Target, a DNA primase/polymerase bifunctional N-terminal domain-containing protein: MNTESHRRAAPNSFSPSWVPATGIGIRKAGVLFDALRVDGDTGRDLADLLVTLTGGDPGPILTQSNGRRPVYFLIPVGSAAYRIWPPGFTRLASGPRRSTYIPIPALDGSWPLAWRSRPTSEDRFVHALLLHRAAGLYQASCEISSETTAHASAAGSISGKCPTPSSNVNPTSSPA

Starting binder, a nanobody (VHH): EVQLVESGGGLVQAGGSLRLSCVASGINISRPFMAWYRQPPGNERDWVATIVYGLQIYADSVKGRFTVSRDNAKNTLYLQMNSLEPEDTATYYCWDIMSKIWGQGTLVTVSS

Predicted complex (target, then binder):
Amino acid sequence: MNTESHRRAAPNSFSPSWVPATGIGIRKAGVLFDALRVDGDTGRDLADLLVTLTGGDPGPILTQSNGRRPVYFLIPVGSAAYRIWPPGFTRLASGPRRSTYIPIPALDGSWPLAWRSRPTSEDRFVHALLLHRAAGLYQASCEISSETTAHASAAGSISGKCPTPSSNVNPTSSPA
Amino acid sequence: EVQLVESGGGLVQAGGSLRLSCVASGINISRPFMAWYRQPPGNERDWVATIVYGLQIYADSVKGRFTVSRDNAKNTLYLQMNSLEPEDTATYYCWDIMSKIWGQGTLVTVSS
Repeated sequence: MNTESHRRAAPNSFSPSWVPATGIGIRKAGVLFDALRVDGDTGRDLADLLVTLTGGDPGPILTQSNGRRPVYFLIPVGSAAYRIWPPGFTRLASGPRRSTYIPIPALDGSWPLAWRSRPTSEDRFVHALLLHRAAGLYQASCEISSETTAHASAAGSISGKCPTPSSNVNPTSSPA
Repeated sequence: EVQLVESGGGLVQAGGSLRLSCVASGINISRPFMAWYRQPPGNERDWVATIVYGLQIYADSVKGRFTVSRDNAKNTLYLQMNSLEPEDTATYYCWDIMSKIWGQGTLVTVSS
């Protein structure tokens, strides 16, 4: 087994300053990026969808293989604010009274963290509006694919494959 | 059953423009996630542009030259291609991402 020879072919000169050389670094949200966290298979399916939607380069996405198996989508600072995210989608951002931290592994990964999509530049992140539109898919399928749509409540267990809400224009000035 | 039919391909001189259409057949089905791909002769299929509920994103190679849009009343996805280059020569496909249905393709040839 020639696992050592593969480690010598690691990419060079494309590591952002915020990616640690080894191990796992902790980065404060709100400085270089924020994140959206989505656990388990839902997060992985969403990551796969973003790869498809962007033709292979959705921006930096990482996974954690243990615990709740979260997937972290790294997004521009402030870009998740003022949007309604489906249940189970957690914004990782810092506020005046709260600091939030995001674990970042080295480019080759550091168990339990791995890159689903490696960063390709210092300051290019997942397109937050695209992420939000794709995330809507995991909410609206419960209404549309349900048999009789008498209620907005889910007819059964919602597994996160719901289609997006209707194409109604989002209010631009009315945070709820 | 859903079918996607592309049209509007043809021969065009470099620097010219062309508009592709992709007509979706099927009753009252919203298609919020659609994309254009292209396959140059002898090469793999490359992503061109995606539209998600009116949000448009583009491959770097076409950004600023191509525009994806949709007319929901006509169930039609468009790709406006301006400032065409010989490297844009390919068969262009539309794709309904959620149903995983591809169109048959329409050939665009850009001559120098």

The site is a largely hydrophobic, helical patch formed by target L49, T52, L53, T54, L129, L130, R133, A134 and L137, with G55 and H127 in loops. Numbering is sequential along each chain and follows no antibody scheme.

From the binder's CDR2, T50 hydrogen-bonds to the backbone of target L53, V52 and I57 meet target L130, and Y53 and L55 lie against target R133. Binder F33 in CDR1, W47 in the framework, and W95, I97 and M98 in CDR3 supply further packing.

None of these binders has been made or assayed, so every structure and outcome is a prediction. Each step applies swaps to the baseline, the best binder so far.

## Step 1: G54D and L55I

With G54D and L55I, computed binding goes up. The glycine only grazes target R133, whereas aspartate forms a salt bridge with it. Isoleucine keeps the leucine's contacts with target L129, L130 and R133 but leaves H127. As the binder shifts, its Y53 loses a backbone hydrogen bond to target R133, and its I57 leaves target T54. Charge pairing may outweigh these losses, though neither swap is tested alone. Both enter the baseline.

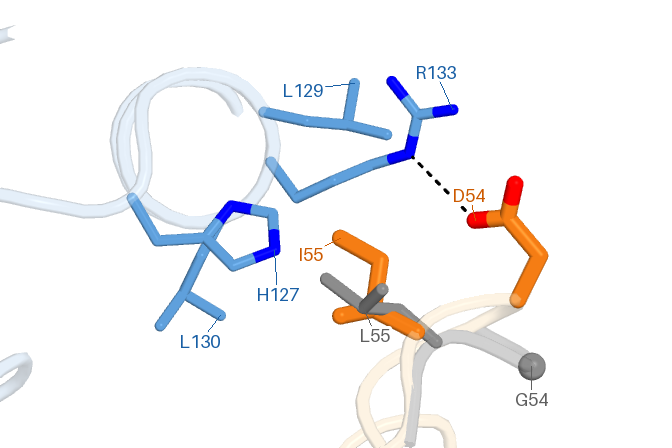
L55I and G54D near target H127, L129, L130 and R133, with the old binder overlaid on the new pose (old side chains gray, new orange, target residues blue). In every panel, a dashed line is a polar contact in that particular model; only those that persist from model to model count as bonds in the text.

## Step 2: F33V and M98T

F33V with M98T scores below the baseline. Valine still touches target L53 and L137, but threonine gives up methionine's contact with L137. In the shifted pose, binder P32 and Y53 reach target L137, while binder I97 leaves target L53. The smaller side chains probably cover these leucines less well.

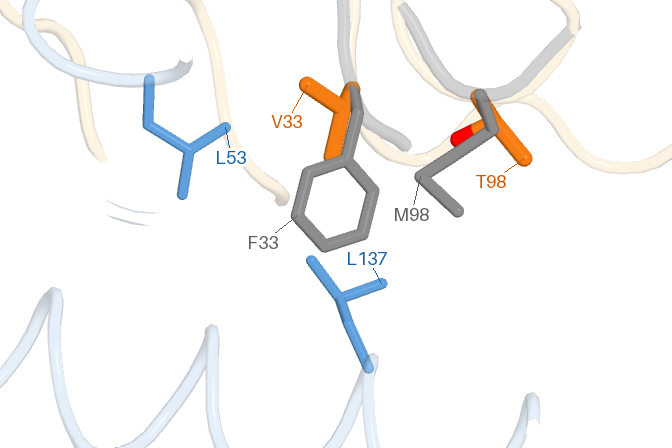
F33V and M98T near target L53 and L137, with the old binder overlaid on the new pose.

## Step 3: Y53Q and W95F

Y53Q and W95F come out about level in the prediction, so the baseline stays. Glutamine trades target R133 for L137, and phenylalanine loses tryptophan's contacts with target T52 and P171. The binder resettles, bringing its P32, F33 and I97 against target L137, L49 and T52 respectively, which may offset the losses.

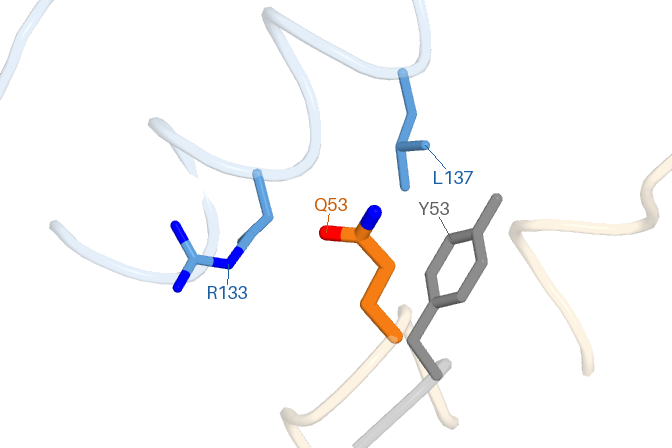
Y53Q beside target R133 and L137.

## Step 4: I55F and M98Y

Computed binding goes down sharply with I55F and M98Y. In the baseline, the isoleucine rests on target L129, L130 and R133, and the methionine on L137. The variant cannot be placed reliably, so crowding by the new rings is only a guess.

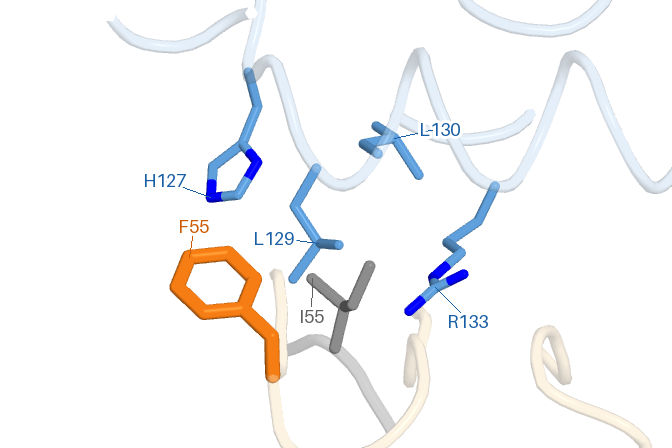
I55F among target H127, L129, L130 and R133.

## Step 5: I55Y and I57F

The pair I55Y and I57F scores far below the baseline. Both isoleucines normally touch target L130, and their aromatic replacements yield no dependable complex. Two rings may be too bulky to share that leucine.

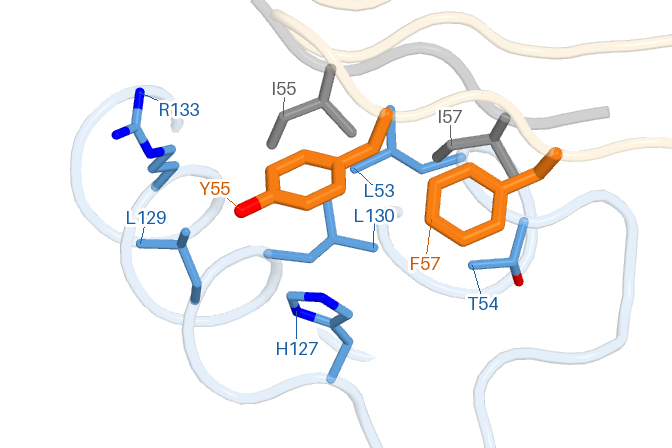
I55Y and I57F with target T54, L129, L130, R133 and nearby residues.

## Step 6: F33L and Y53H

F33L and Y53H come out behind in the prediction. Leucine retains target L53 and L137, and histidine keeps target R133 while adding L137. The pose moves, with binder P32 gaining target L137 and binder I97 losing target L53. The contacts do not clearly explain the drop, though step 2 also suggests that phenylalanine's broad face is useful.

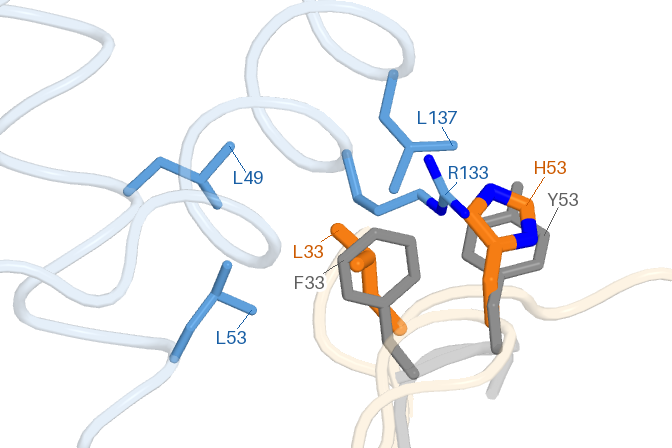
F33L and Y53H near target L49, L53, R133 and L137.

## Step 7: T50K and Y53F

With T50K and Y53F, the design falls far behind in the prediction. Its placement is uncertain. The original threonine both nestles against target L53 and bonds to its backbone, a close fit that a long, charged lysine probably cannot match. Phenylalanine removes only a hydroxyl from the ring beside target R133, but may share the blame.

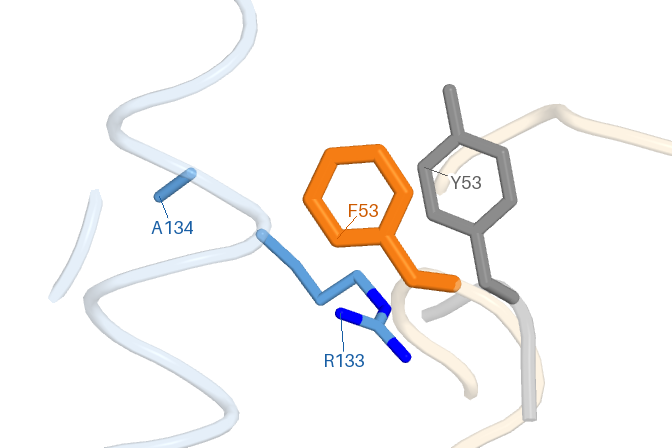
Y53F near target R133 and A134, with the variant overlaid on the earlier pose.

## Step 8: T50E and D54T

T50E plus D54T sends computed binding far down. The swaps replace the binder's hydrogen-bond partner for target L53 and its salt-bridge partner for target R133, and no trustworthy pose emerges. Burying glutamate against a leucine is plausibly costly, and neutral threonine cannot pair charges with arginine.

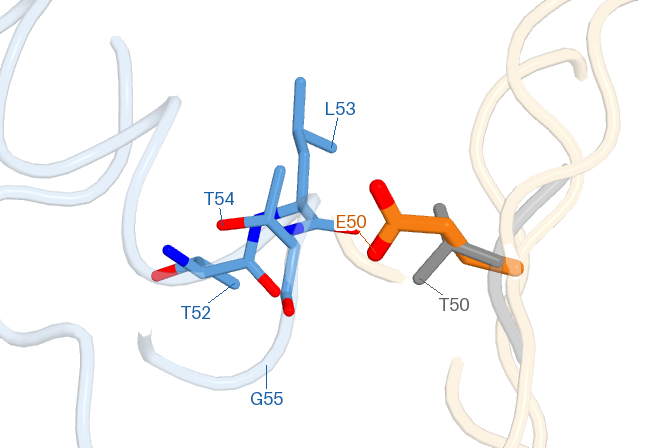
T50E near target T52, L53, T54 and G55, with the variant overlaid on the earlier pose.

## Step 9: Y53W and D54P

Y53W with D54P scores far below the baseline. Tyrosine's packing against target R133 gives way to a backbone hydrogen bond, and proline touches target L129 instead of forming the salt bridge. Binder F33 also reaches target R133. The lost charge or proline's constraint on the loop could outweigh these new contacts.

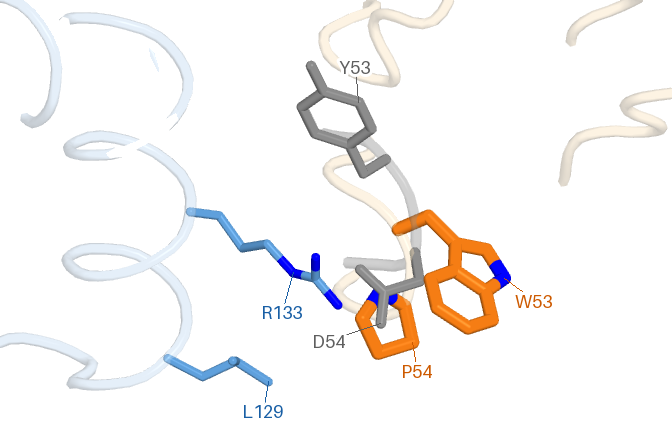
D54P and Y53W beside target L129 and R133.

## Step 10: V52Y and I97L

After V52Y and I97L, computed binding goes down steeply. The baseline valine sits against target L53 and L130, and the isoleucine against L53. With no reliable structure for the variant, one reading is that tyrosine overfills the space between those leucines.

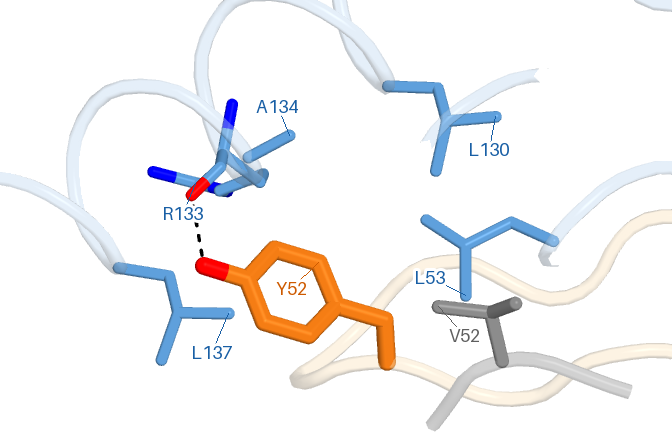
V52Y among target L53, L130, R133, A134 and L137.

## Step 11: F33D and I55V

F33D and I55V come out far behind in the prediction. The binder shifts, and aspartate keeps target L137 but loses L53. Valine holds target L129 and L130, exchanging R133 for H127. A charge on the leucine patch seems the likelier cause.

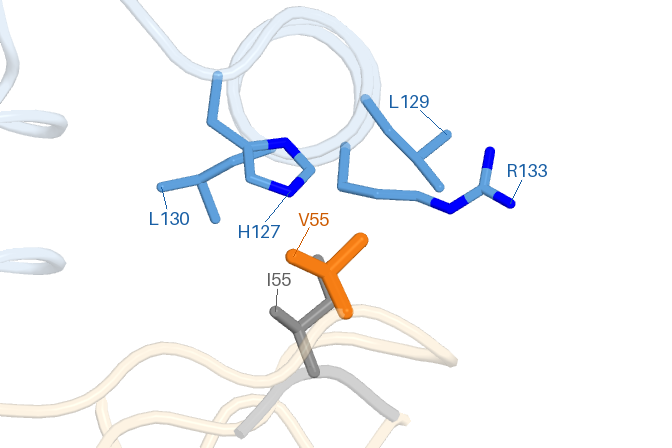
I55V with target H127, L129, L130 and R133.

## Step 12: I57L and I97V

I57L with I97V scores above the baseline. In an adjusted pose, leucine keeps target L130 and restores the contact with target T54 lost in step 1. Valine, one carbon smaller than isoleucine, still meets target L53. A better match of hydrophobic shapes may be responsible, and both swaps carry forward.

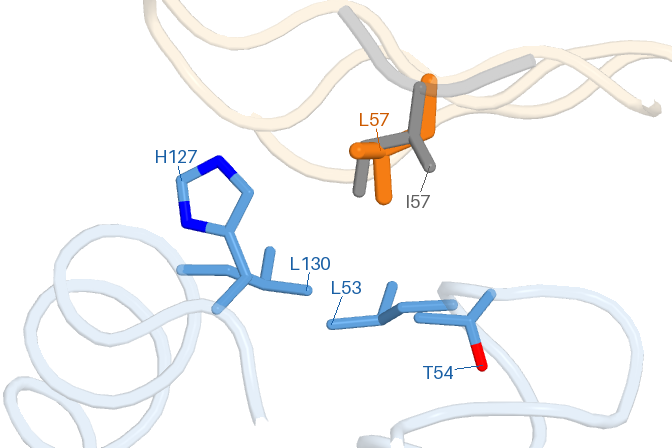
I57L near target L53, T54, H127 and L130.

## Step 13: T50N and L57Y

T50N and L57Y take computed binding far down. The baseline threonine bonds to target L53, and the leucine spans target T54 and L130, but the variant's contacts cannot be assigned. As in step 5, a ring at binder position 57 may be too large.

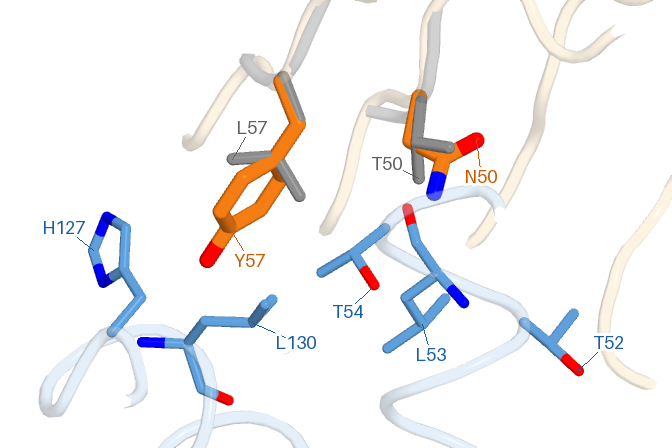
L57Y and T50N near target T52, L53, T54, H127 and L130, with the variant overlaid on the earlier pose.

## Step 14: T50N and D54E

Paired with D54E, T50N scores far below the baseline. The pose shifts, yet asparagine keeps the hydrogen bond and packing with target L53, and glutamate keeps the salt bridge to target R133. The contacts leave this loss unexplained.

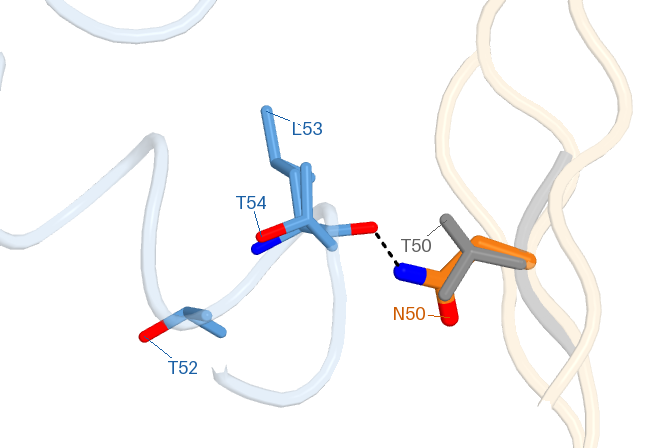
T50N near target T52, L53 and T54, with the old binder overlaid on the new pose.

## Step 15: I29L and Y53E

I29L and Y53E come out behind in the prediction. Binder position 29 makes no lasting target contact either way. As the pose moves, glutamate replaces tyrosine's packing against target R133 with a salt bridge. With binder D54 next door, a second acid may offer less than the ring does.

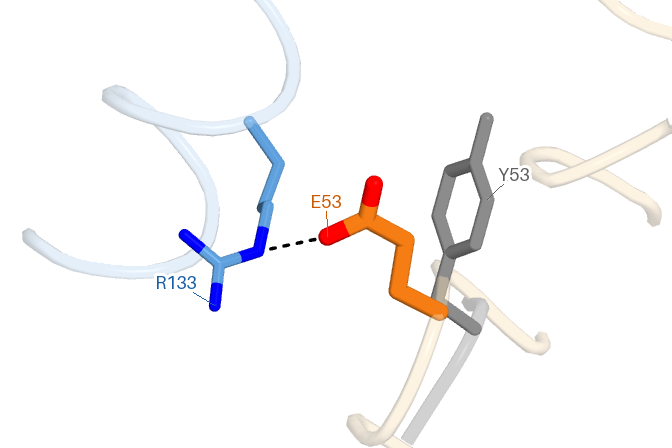
Y53E beside target R133.

## Step 16: N28T and M98L

N28T and M98L come out ahead in the prediction, and both join the baseline. Neither residue at binder position 28 consistently touches the target. Leucine takes over methionine's contact with target L137, perhaps giving up less flexibility to do so, but the unchanged contacts cannot show which swap helps.

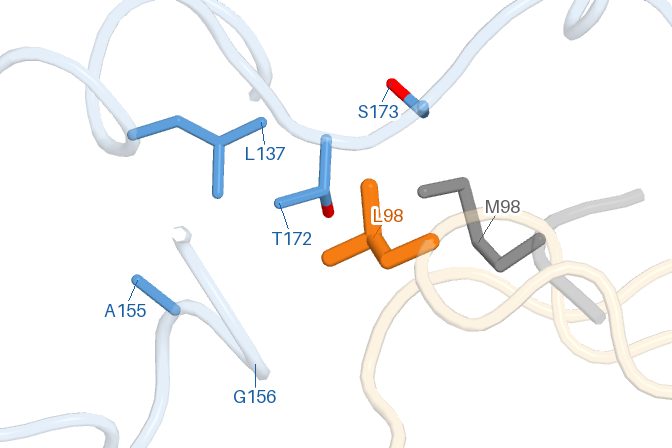
M98L with target L137, A155, G156, T172 and S173.

## Step 17: V97N and K100Y

With V97N and K100Y, computed binding goes down heavily. The baseline valine rests on target L53, while the lysine has no stable target partner. The variant lacks a convincing pose, possibly because a polar amide suits that leucine poorly.

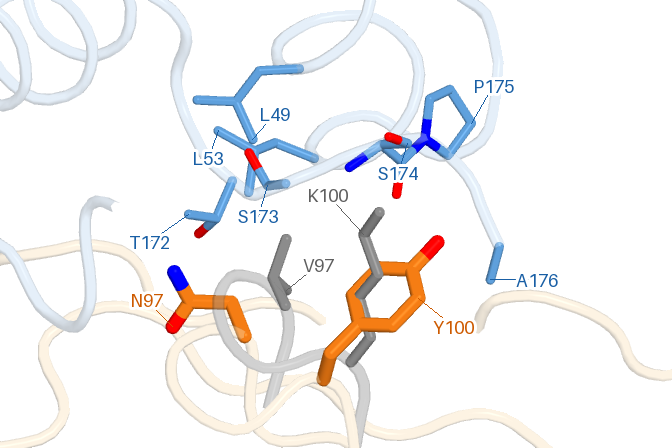
V97N and K100Y near target L49, L53 and T172 to A176, with the variant overlaid on the earlier pose.

## The resulting design

The best design comes from step 16 and scores far above the start. It carries N28T, G54D, L55I, I57L, I97V and M98L.

Final sequence: EVQLVESGGGLVQAGGSLRLSCVASGITISRPFMAWYRQPPGNERDWVATIVYDIQLYADSVKGRFTVSRDNAKNTLYLQMNSLEPEDTATYYCWDVLSKIWGQGTLVTVSS

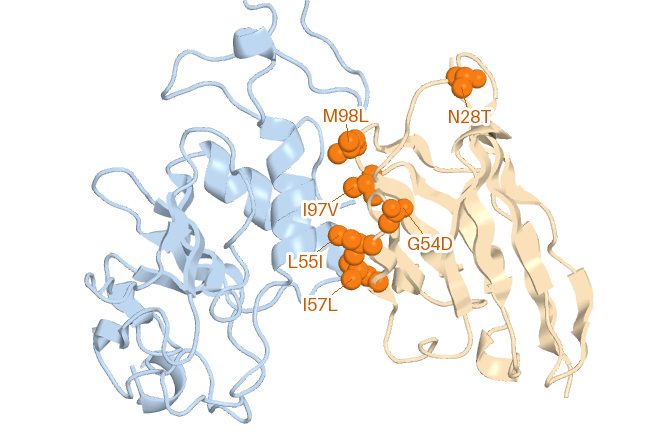
The final complex, with the target pale blue, the binder pale orange and side chains that differ from the start as orange spheres.

The predictions favor close hydrophobic cover of the target's leucines. In the confidently modelled final interface, binder F33, V52 and V97 gather around target L53, binder I55 and L57 share target L130, and binder F33 and L98 meet target L137. Binder W47 covers target T54 and G55, and binder W95 covers target T52. The preferred pattern is phenylalanine at binder position 33 and branched aliphatic side chains at 52, 55, 57, 97 and 98.

They also favor binder T50, bonded to the backbone of target L53, and binder Y53 against target R133. Aspartate is the preferred residue tried at binder position 54, although its salt bridge to target R133, seen in earlier baselines, is not among the final contacts.

On the binder, the predictions argue against replacing T50, putting rings at 52, 55 or 57, or putting charged or polar groups at 33, 97 or 98. Because every swap comes paired with another, each of these single-position preferences remains an inference.